# Minibinder mutations against an Actinomycetes ATP-binding protein

Target, an ATP-binding protein from Actinomycetes: MTDNAFVVVSGLPASGKSTLGRHLAAALGWSVIDKDAILESLYDSLGVGDHAWRYRLSRASDDILFTLAGHAKHAVLDNWWHHDTAPDRLHQLNARIIEVHCDCDPALVAERFQTRTRHPGHLDQDLTREEIAERVATWMTSPGPLRLGGPLLTIDTSQPVDITALAKEIDALLLG

Starting binder, a 63-residue minibinder: MIELFFEFLELMRKKGKSPFIFKKVLEAFEEYMKERGLDFDPDNLTEEERIELSYAWKDYIGV

Folding the sequences together gives this model.
């Protein structure tokens, strides 16, 4: 029986993943490993650049997330997961994994994306309303949750989330 | 190749062309590369090449 366990948070950009992940980690007494926090630290340390530079730092931040997860007993993992490669990498952690998928109304996702403040290294502050709408439409063709072979909890993040209830459900799943 | 791919993606965006479908993005990138005298065959990519371009495209559009 492995003692290692992770909550993998998935969902569209601006769907409330980071807020849910932080609140859930606090309720569980776990750390959060947040790809965007790592990536923004890399921007601050190594500089902001063009799209190719951003991409290199983004790939590095994914690798750092998995390295840290490999040393953790328990964590909430918050990323925008690459569906073609992330399931295999998550599987290699050899741990209990519960996926928490943020299901958010696309119109609300678009609104949140337009109004959120982001580190300039992400290179997304200059997108027009039309470009954001196109991004959201593309995101809606995404496969949705990763479906990692363990429990999958789909959470409506268009509404306030009962974090206490969610944490209790996760604790119960980890006991079973 | 990644630098040229991001240059291409920025060109598509500035021309108002949507990068919605990865397969079609790769087909358009083939034309971009051909105009520059470079070989790129979207139907004959190694697994490593396909994964790298897929990752770059998804990272660029935020998926």
């Amino acid at each position: 029986m492995t003692d290692n366990a992770f909550v993998v948070v998935s969902g569209l950009p601006a769907s409330g993943k980071s807020t849910l992940g932080r609140h859930l980690a606090a309720a569980l007494g776990w750390s959060v490993i947040d790809k965007d926090a790592i990536l923004e630290s890399l921007y601050d340390s190594l500089g902001v650049g063009d799209h190719a530079w951003r991409y290199r730092l983004s790939r590095a931040s994914d690798d750092i997330l998995f390295t840290l997860a490999g040393h953790a007993k328990h964590a909430v993992l918050d990323n925008w997961w690459h569906h073609d490669t992330a399931p295999d990498r998550l599987h290699q952690l050899n741990a209990r994994i519960i996926e928490v998928h943020c299901d958010c109304d696309p119109a609300l996702v678009a609104e949140r994306f337009q109004t959120r403040t982001r580190h300039p290294g992400h290179l997304d502050q200059d997108l027009t309303r039309e470009e954001i709408a196109e991004r959201v439409a593309t995101w809606m063709t995404s496969p949705g949750p990763l479906r990692l072979g363990g429990p999958l909890l789909t959470i409506d993040t268009s509404q306030p989330v009962d974090i206490t209830a969610l944490a209790k459900e996760i604790d119960a799943l980890l006991l079973g | 190749m990644i630098e040229l791919f991001f240059e291409f993606l920025e060109l598509m965006r500035k021309k108002g062309k949507s990068p919605f479908i990865f397969k079609k993005v790769l087909e358009a990138f083939e034309e971009y590369m051909k105009e520059r005298g470079l070989d790129f065959d979207p139907d004959n990519l190694t697994e490593e090449e396909r994964i790298e371009l897929s990752y770059a495209w998804k990272d660029y559009i935020g998926v």

The site includes a helical stretch of the target from His51 to Arg59, the region from Trp80 to Thr85, and another helical stretch from Glu131 to Thr141. The binder meets it mainly with helices 1 and 3. All structures and binding effects here are inferred by computation, not observed in experiments.

Each mutant is made from, and compared with, the best design so far, called the reference.

## 1. S54L

With S54L in place, the binder is predicted to fall far short of the reference. Ser54, in binder helix 3, hydrogen-bonds to target His82, whereas leucine can only pack against it. Nearby contacts with target Asp84 and Thr85 also disappear, suggesting that this spot suits a small polar residue.

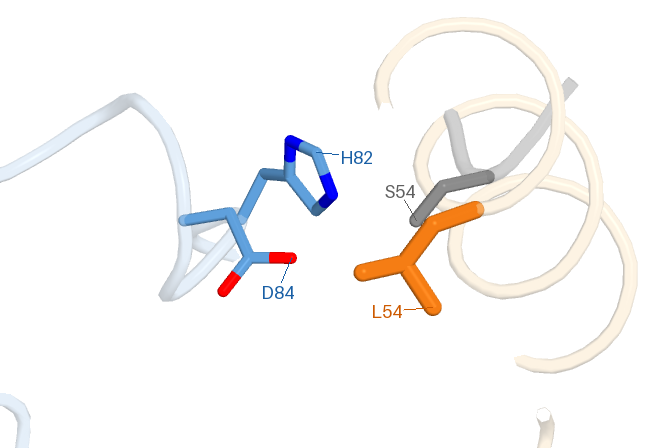
S54L beside target His82 and Asp84, with the old side chain gray, the new one orange and target residues blue. Throughout, dashed lines are the polar contacts of just the one model drawn; the description keeps to bonds found in a majority of the models.

## 2. K58H

The predicted effect of K58H on binding is favorable. Lys58, in helix 3, only packs against target His82. Histidine nestles against target Trp80, Trp81 and His82 and hydrogen-bonds to the backbone there. A compact polar ring probably fits this aromatic patch better than a flexible chain. This mutant becomes the reference.

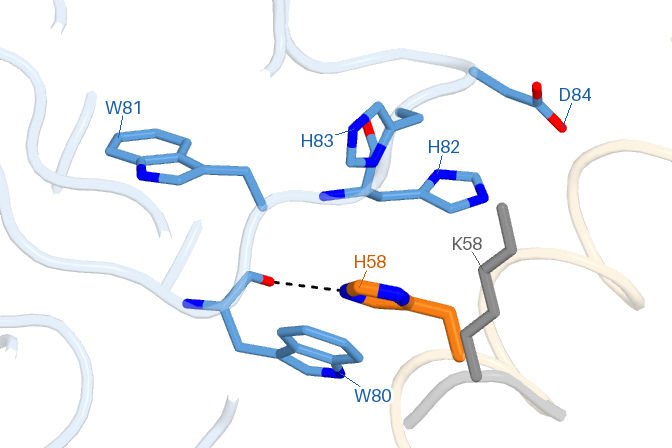
K58H with target Trp80, Trp81, His82 and Asp84.

## 3. Y60F/V63I

If tested, Y60F/V63I should come out far behind the reference. Binder Tyr60 contacts target His51 and Arg135, while phenylalanine holds no stable contact. At the binder's C-terminus, isoleucine packs on target Trp80 and Trp139, where valine lay against Arg54 and Asp124. Either mutation could be responsible.

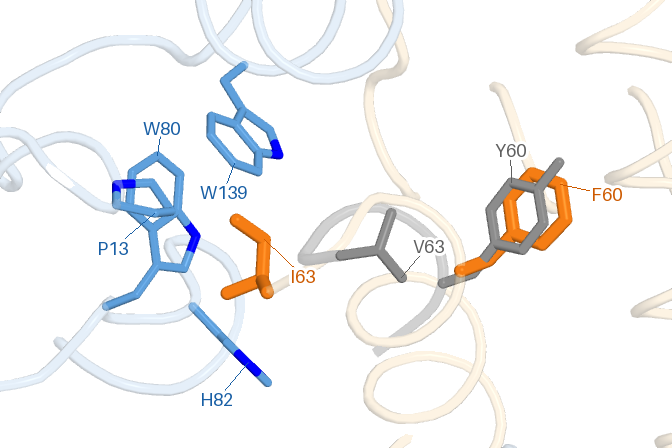
Y60F/V63I near target Pro13, Trp80, His82 and Trp139, with the old binder overlaid on the new pose.

## 4. I61V

I61V counts as neutral for predicted binding. The shorter side chain in helix 3 gives up packing on target Trp80 and Trp139, but still touches Thr138 and keeps the backbone hydrogen bond to Trp139. The lost packing appears dispensable, and the reference keeps Ile61.

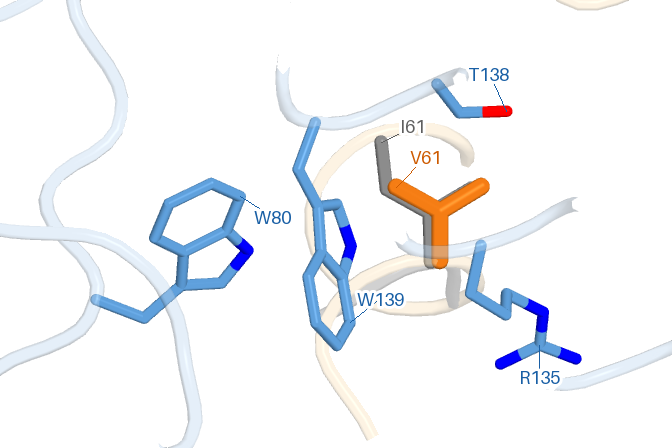
I61V with target Trp80, Arg135, Thr138 and Trp139.

## 5. E52D

With E52D, the modelled binder underperforms the reference by a wide margin. Glu52, in helix 3, packs and hydrogen-bonds with target Tyr55 and forms a salt bridge with Arg59. Aspartate retains only the salt bridge, the pose shifts, and binder Phe6 and Glu10 lose target His51. Side-chain reach seems to matter beyond charge.

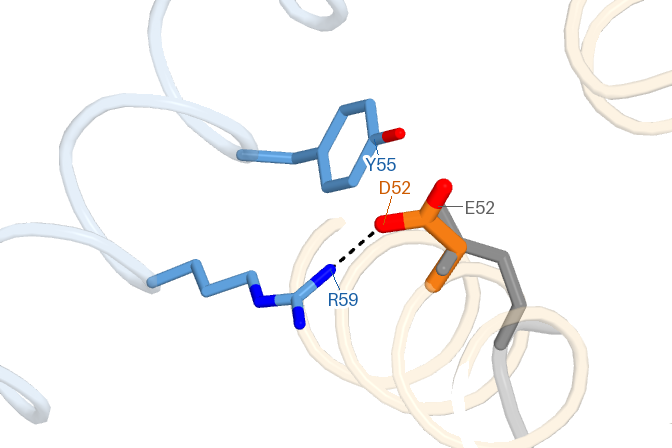
E52D with target Tyr55 and Arg59.

## 6. F20K/H58R

The computed effect of F20K/H58R is strongly detrimental. Binder loop residue Phe20 rests on target Ala137 and Thr138, whereas lysine merely grazes Glu134. Binder Arg58 pairs with target Asp62, but loses Trp81 and approaches the like-charged Lys35. The pose moves and helix 1 loses packing, with neither mutation separately to blame.

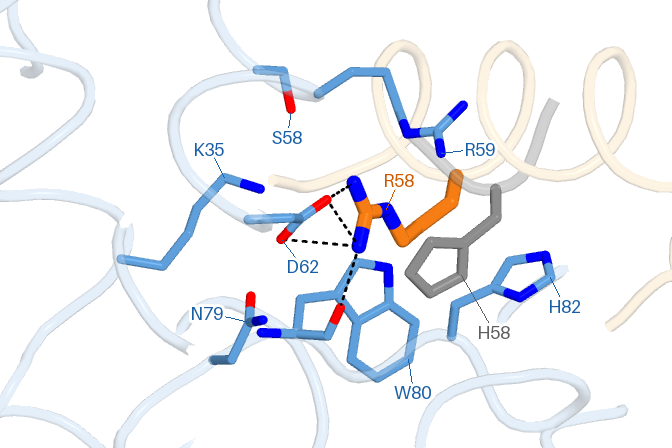
H58R with target Lys35, Asp62, Trp80 and His82.

## 7. S18V

S18V is expected to come out level with the reference. Ser18, in a binder loop, only brushes target Glu134, and valine makes no lasting contact. The position appears peripheral, and serine stays.

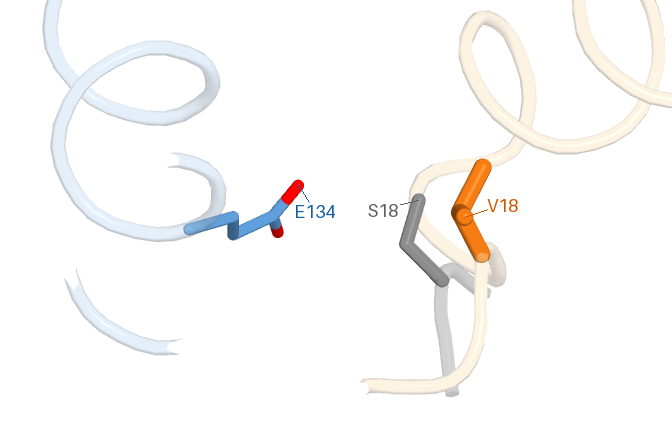
S18V near target Glu134.

## 8. V63I

V63I is a heavy loser for predicted binding. As in mutant 3, the terminal residue gives up target Arg116 and Asp124 and packs on Trp80 and Trp139. The extra bulk may force a poorer placement of the tail. This mutation alone could account for mutant 3's result.

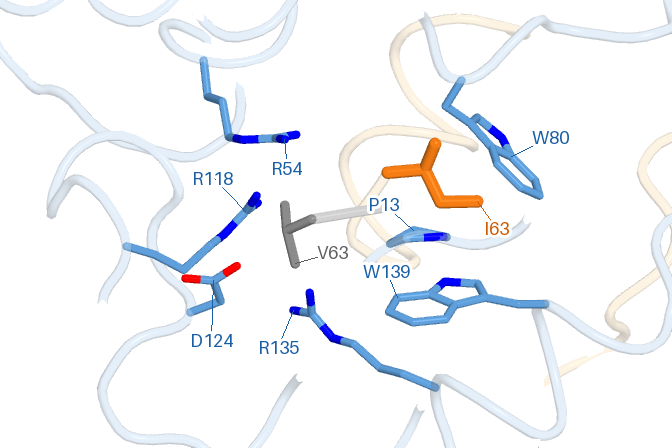
V63I with target Arg54, Trp80, Asp124 and Trp139.

## 9. Y55Q/I61L

With Y55Q/I61L, the binder is predicted to outperform the reference. Binder Gln55 preserves the old tyrosine's packing on target Tyr55, Arg59 and His82, and trades a hydrogen bond to Asp62 for bonds to Arg59, His82 and Thr85. Its amide, both donor and acceptor, plausibly suits these polar neighbors.

Binder Leu61 sheds tryptophan packing but hydrogen-bonds through its backbone to target Arg135 as well as Trp139. Binder Asp59 also replaces Glu52 as the salt-bridge partner of target Arg59. The credit cannot be divided, and both mutations enter the reference.

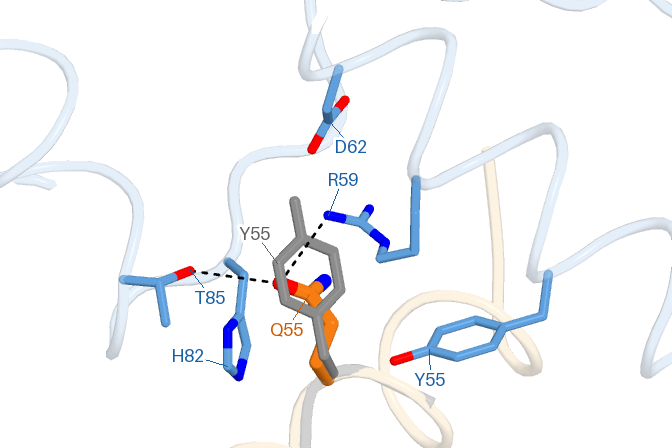
Y55Q with target Tyr55, Arg59, Asp62, His82 and Thr85.

## 10. F20W/A56R

The predicted effect of F20W/A56R is detrimental. Binder Trp20 packs on target Glu134 and Thr138, giving up phenylalanine's Ala137 contact and backbone bond to Thr141. In helix 3, Arg56 packs on target Tyr55 as alanine did, with no new salt bridge. Either enlargement may carry the cost.

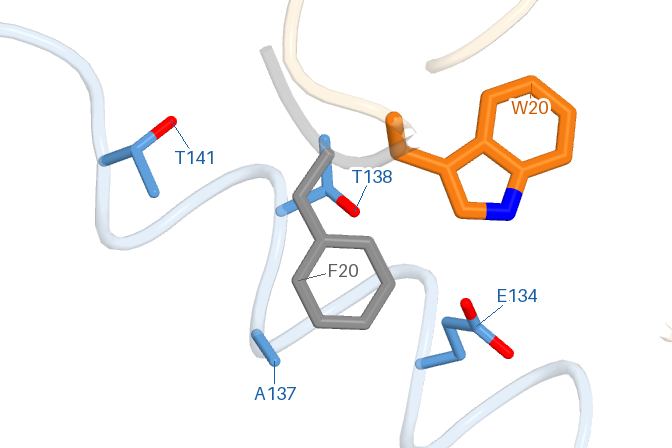
F20W with target Glu134, Ala137, Thr138 and Thr141.

## 11. I2L

If tested, I2L should finish even with the reference. Both residues pack on target Tyr55 from the start of helix 1, so either hydrophobic shape seems adequate. Ile2 is retained.

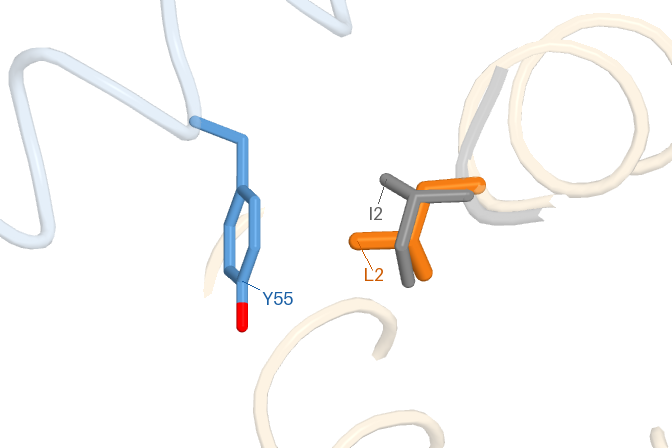
I2L against target Tyr55.

## 12. Q55E/G62T

Q55E/G62T rates as a loser for modelled binding. Binder Glu55 gains a salt bridge to target Arg59 but loses the hydrogen bond to His82. In the tail, Thr62 contacts target Pro13, Trp80, Arg118 and Trp139, while glycine's backbone bond to Arg54 and binder Leu61's to Trp139 vanish. The new contacts apparently do not repay these losses.

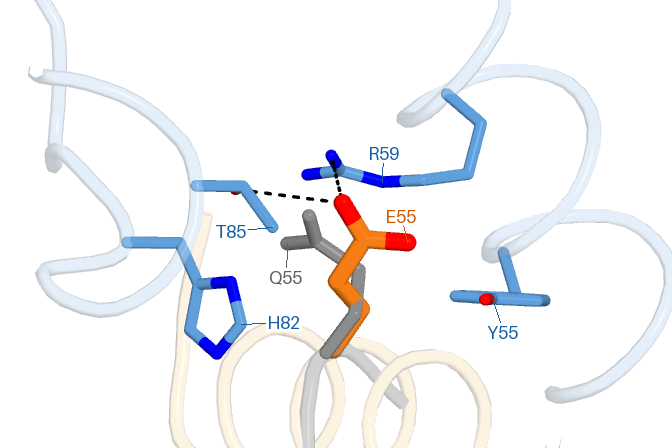
Q55E with target Tyr55, Arg59, His82 and Thr85.

## 13. Y60F/L61I

With Y60F/L61I, the binder is expected to underperform the reference. This time binder Phe60 keeps tyrosine's contacts with target His51 and Arg135. Restoring Ile61 moves its packing from target Thr138 to Trp139 and drops its backbone bond to Arg135. That hints at a preference for leucine, but the missing hydroxyl at position 60 may also matter.

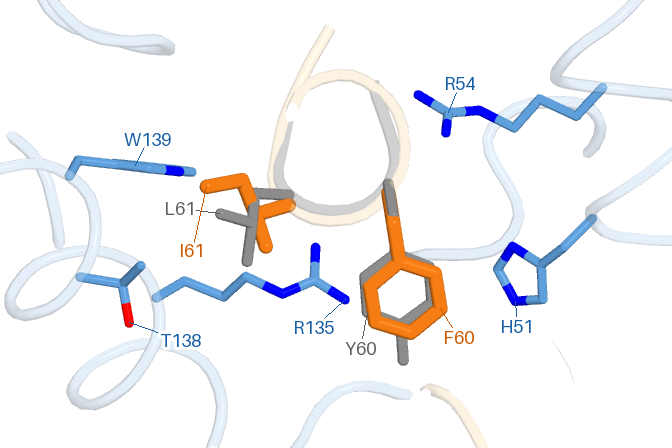
Y60F/L61I with target His51, Arg135, Thr138 and Trp139.

## 14. H58Q/L61F

The effect of H58Q/L61F on computed binding is severely detrimental. Binder Gln58 hydrogen-bonds to target Asp84 but no longer packs on Trp80, and binder Ser54 and Gln55 lose their bonds to His82. Binder Phe61 packs on target Arg135 instead of bonding to it through the backbone. Losing the histidine ring, adding bulk at 61, or both could explain the drop.

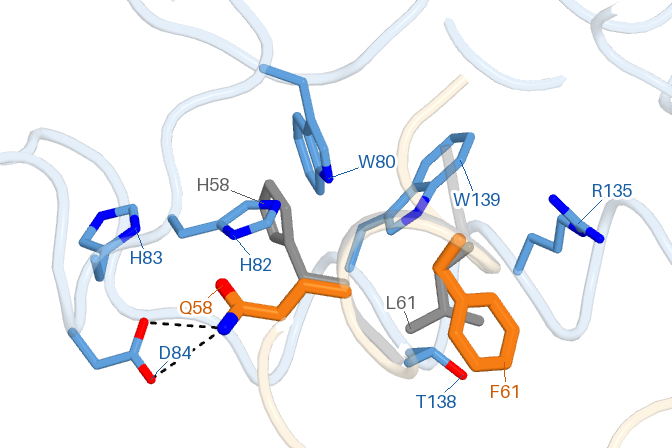
H58Q/L61F with target Trp80, His82, Asp84, Arg135 and Trp139.

## 15. V63G

V63G is predicted to come out level with the reference. Valine packs on target Asp36 and His122, while glycine makes only glancing contacts. Together with V63I, this suggests that the last position tolerates trimming better than enlargement. Valine stays.

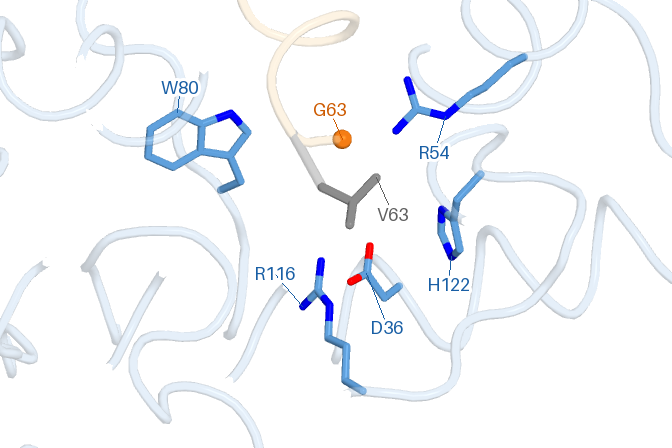
V63G with target Asp36, Arg54, Trp80 and His122.

## 16. S54D/D59T

S54D/D59T is a predicted loser for binding. Binder Asp54 still bonds to target His82, but puts a negative charge beside Asp84, which serine hydrogen-bonded. Binder Thr59 reduces the salt bridge with target Arg59 to a hydrogen bond and loses the bond to Ser58. Both changes plausibly worsen the charge match.

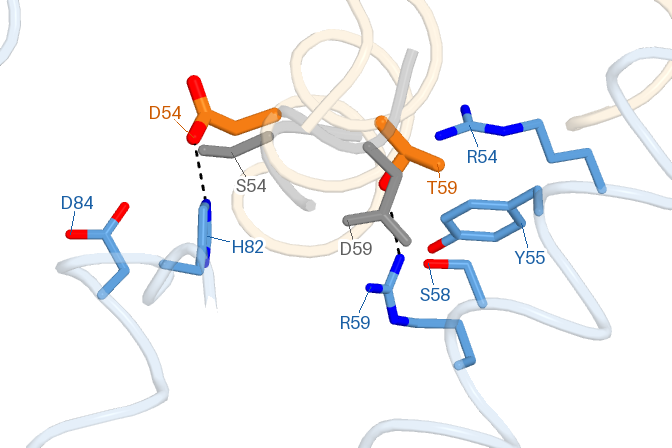
S54D/D59T with target Ser58, Arg59, His82 and Asp84.

## 17. F6E/Y60R

With F6E/Y60R, the modelled binder falls well below the reference. Phe6, in helix 1, covers target His51, Ala52 and Tyr55, where glutamate finds no stable contact. Binder Arg60 packs on target Tyr55 and abandons His51 and Arg135. This surface appears to prefer rings to charges, though the two effects are not separated.

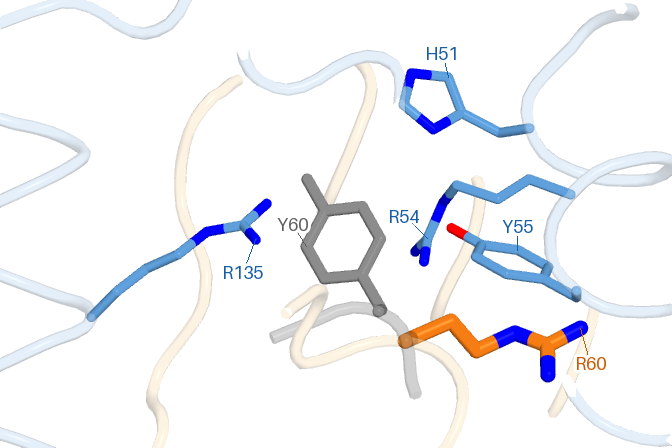
Y60R with target His51, Arg54, Tyr55 and Arg135.

## Final design and target preferences

The best design is mutant 9, carrying Y55Q/K58H/I61L. It is predicted to bind far better than the start, with a confidently modelled interface.

Final sequence: MIELFFEFLELMRKKGKSPFIFKKVLEAFEEYMKERGLDFDPDNLTEEERIELSQAWHDYLGV

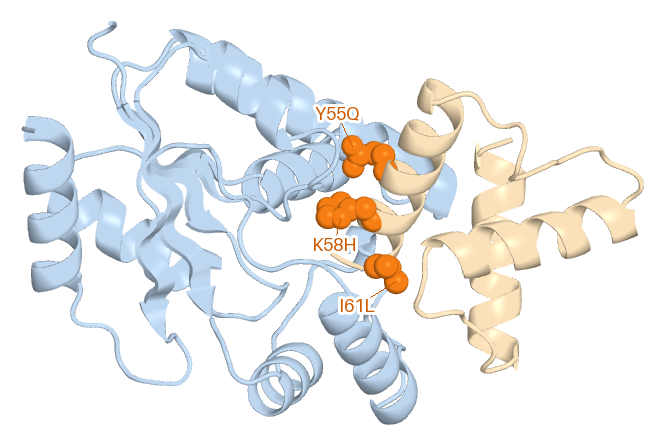
The final complex, with the target pale blue, the binder pale orange and changed side chains as orange spheres.

The predictions favor compact polar binder residues around target His82: serine at 54, histidine at 58 and, with less isolated evidence, glutamine at 55. Target His51 and Tyr55 appear to want hydrophobic or aromatic cover from binder Ile2 or Leu2, Phe6 and Tyr60. Binder Asp59 complements target Arg59, while Phe20 and an aliphatic residue at 61 meet the stretch from target Arg135 to Thr141.

The clearest changes to avoid are leucine at binder position 54, isoleucine at 63 and aspartate at 52, although Glu52 has no steady target contact in the final model. Paired mutations also argue against replacing His58, charging positions 6 and 60, or placing an acid beside target Asp84. Binder position 18 appears tolerant, and the last residue is best kept small.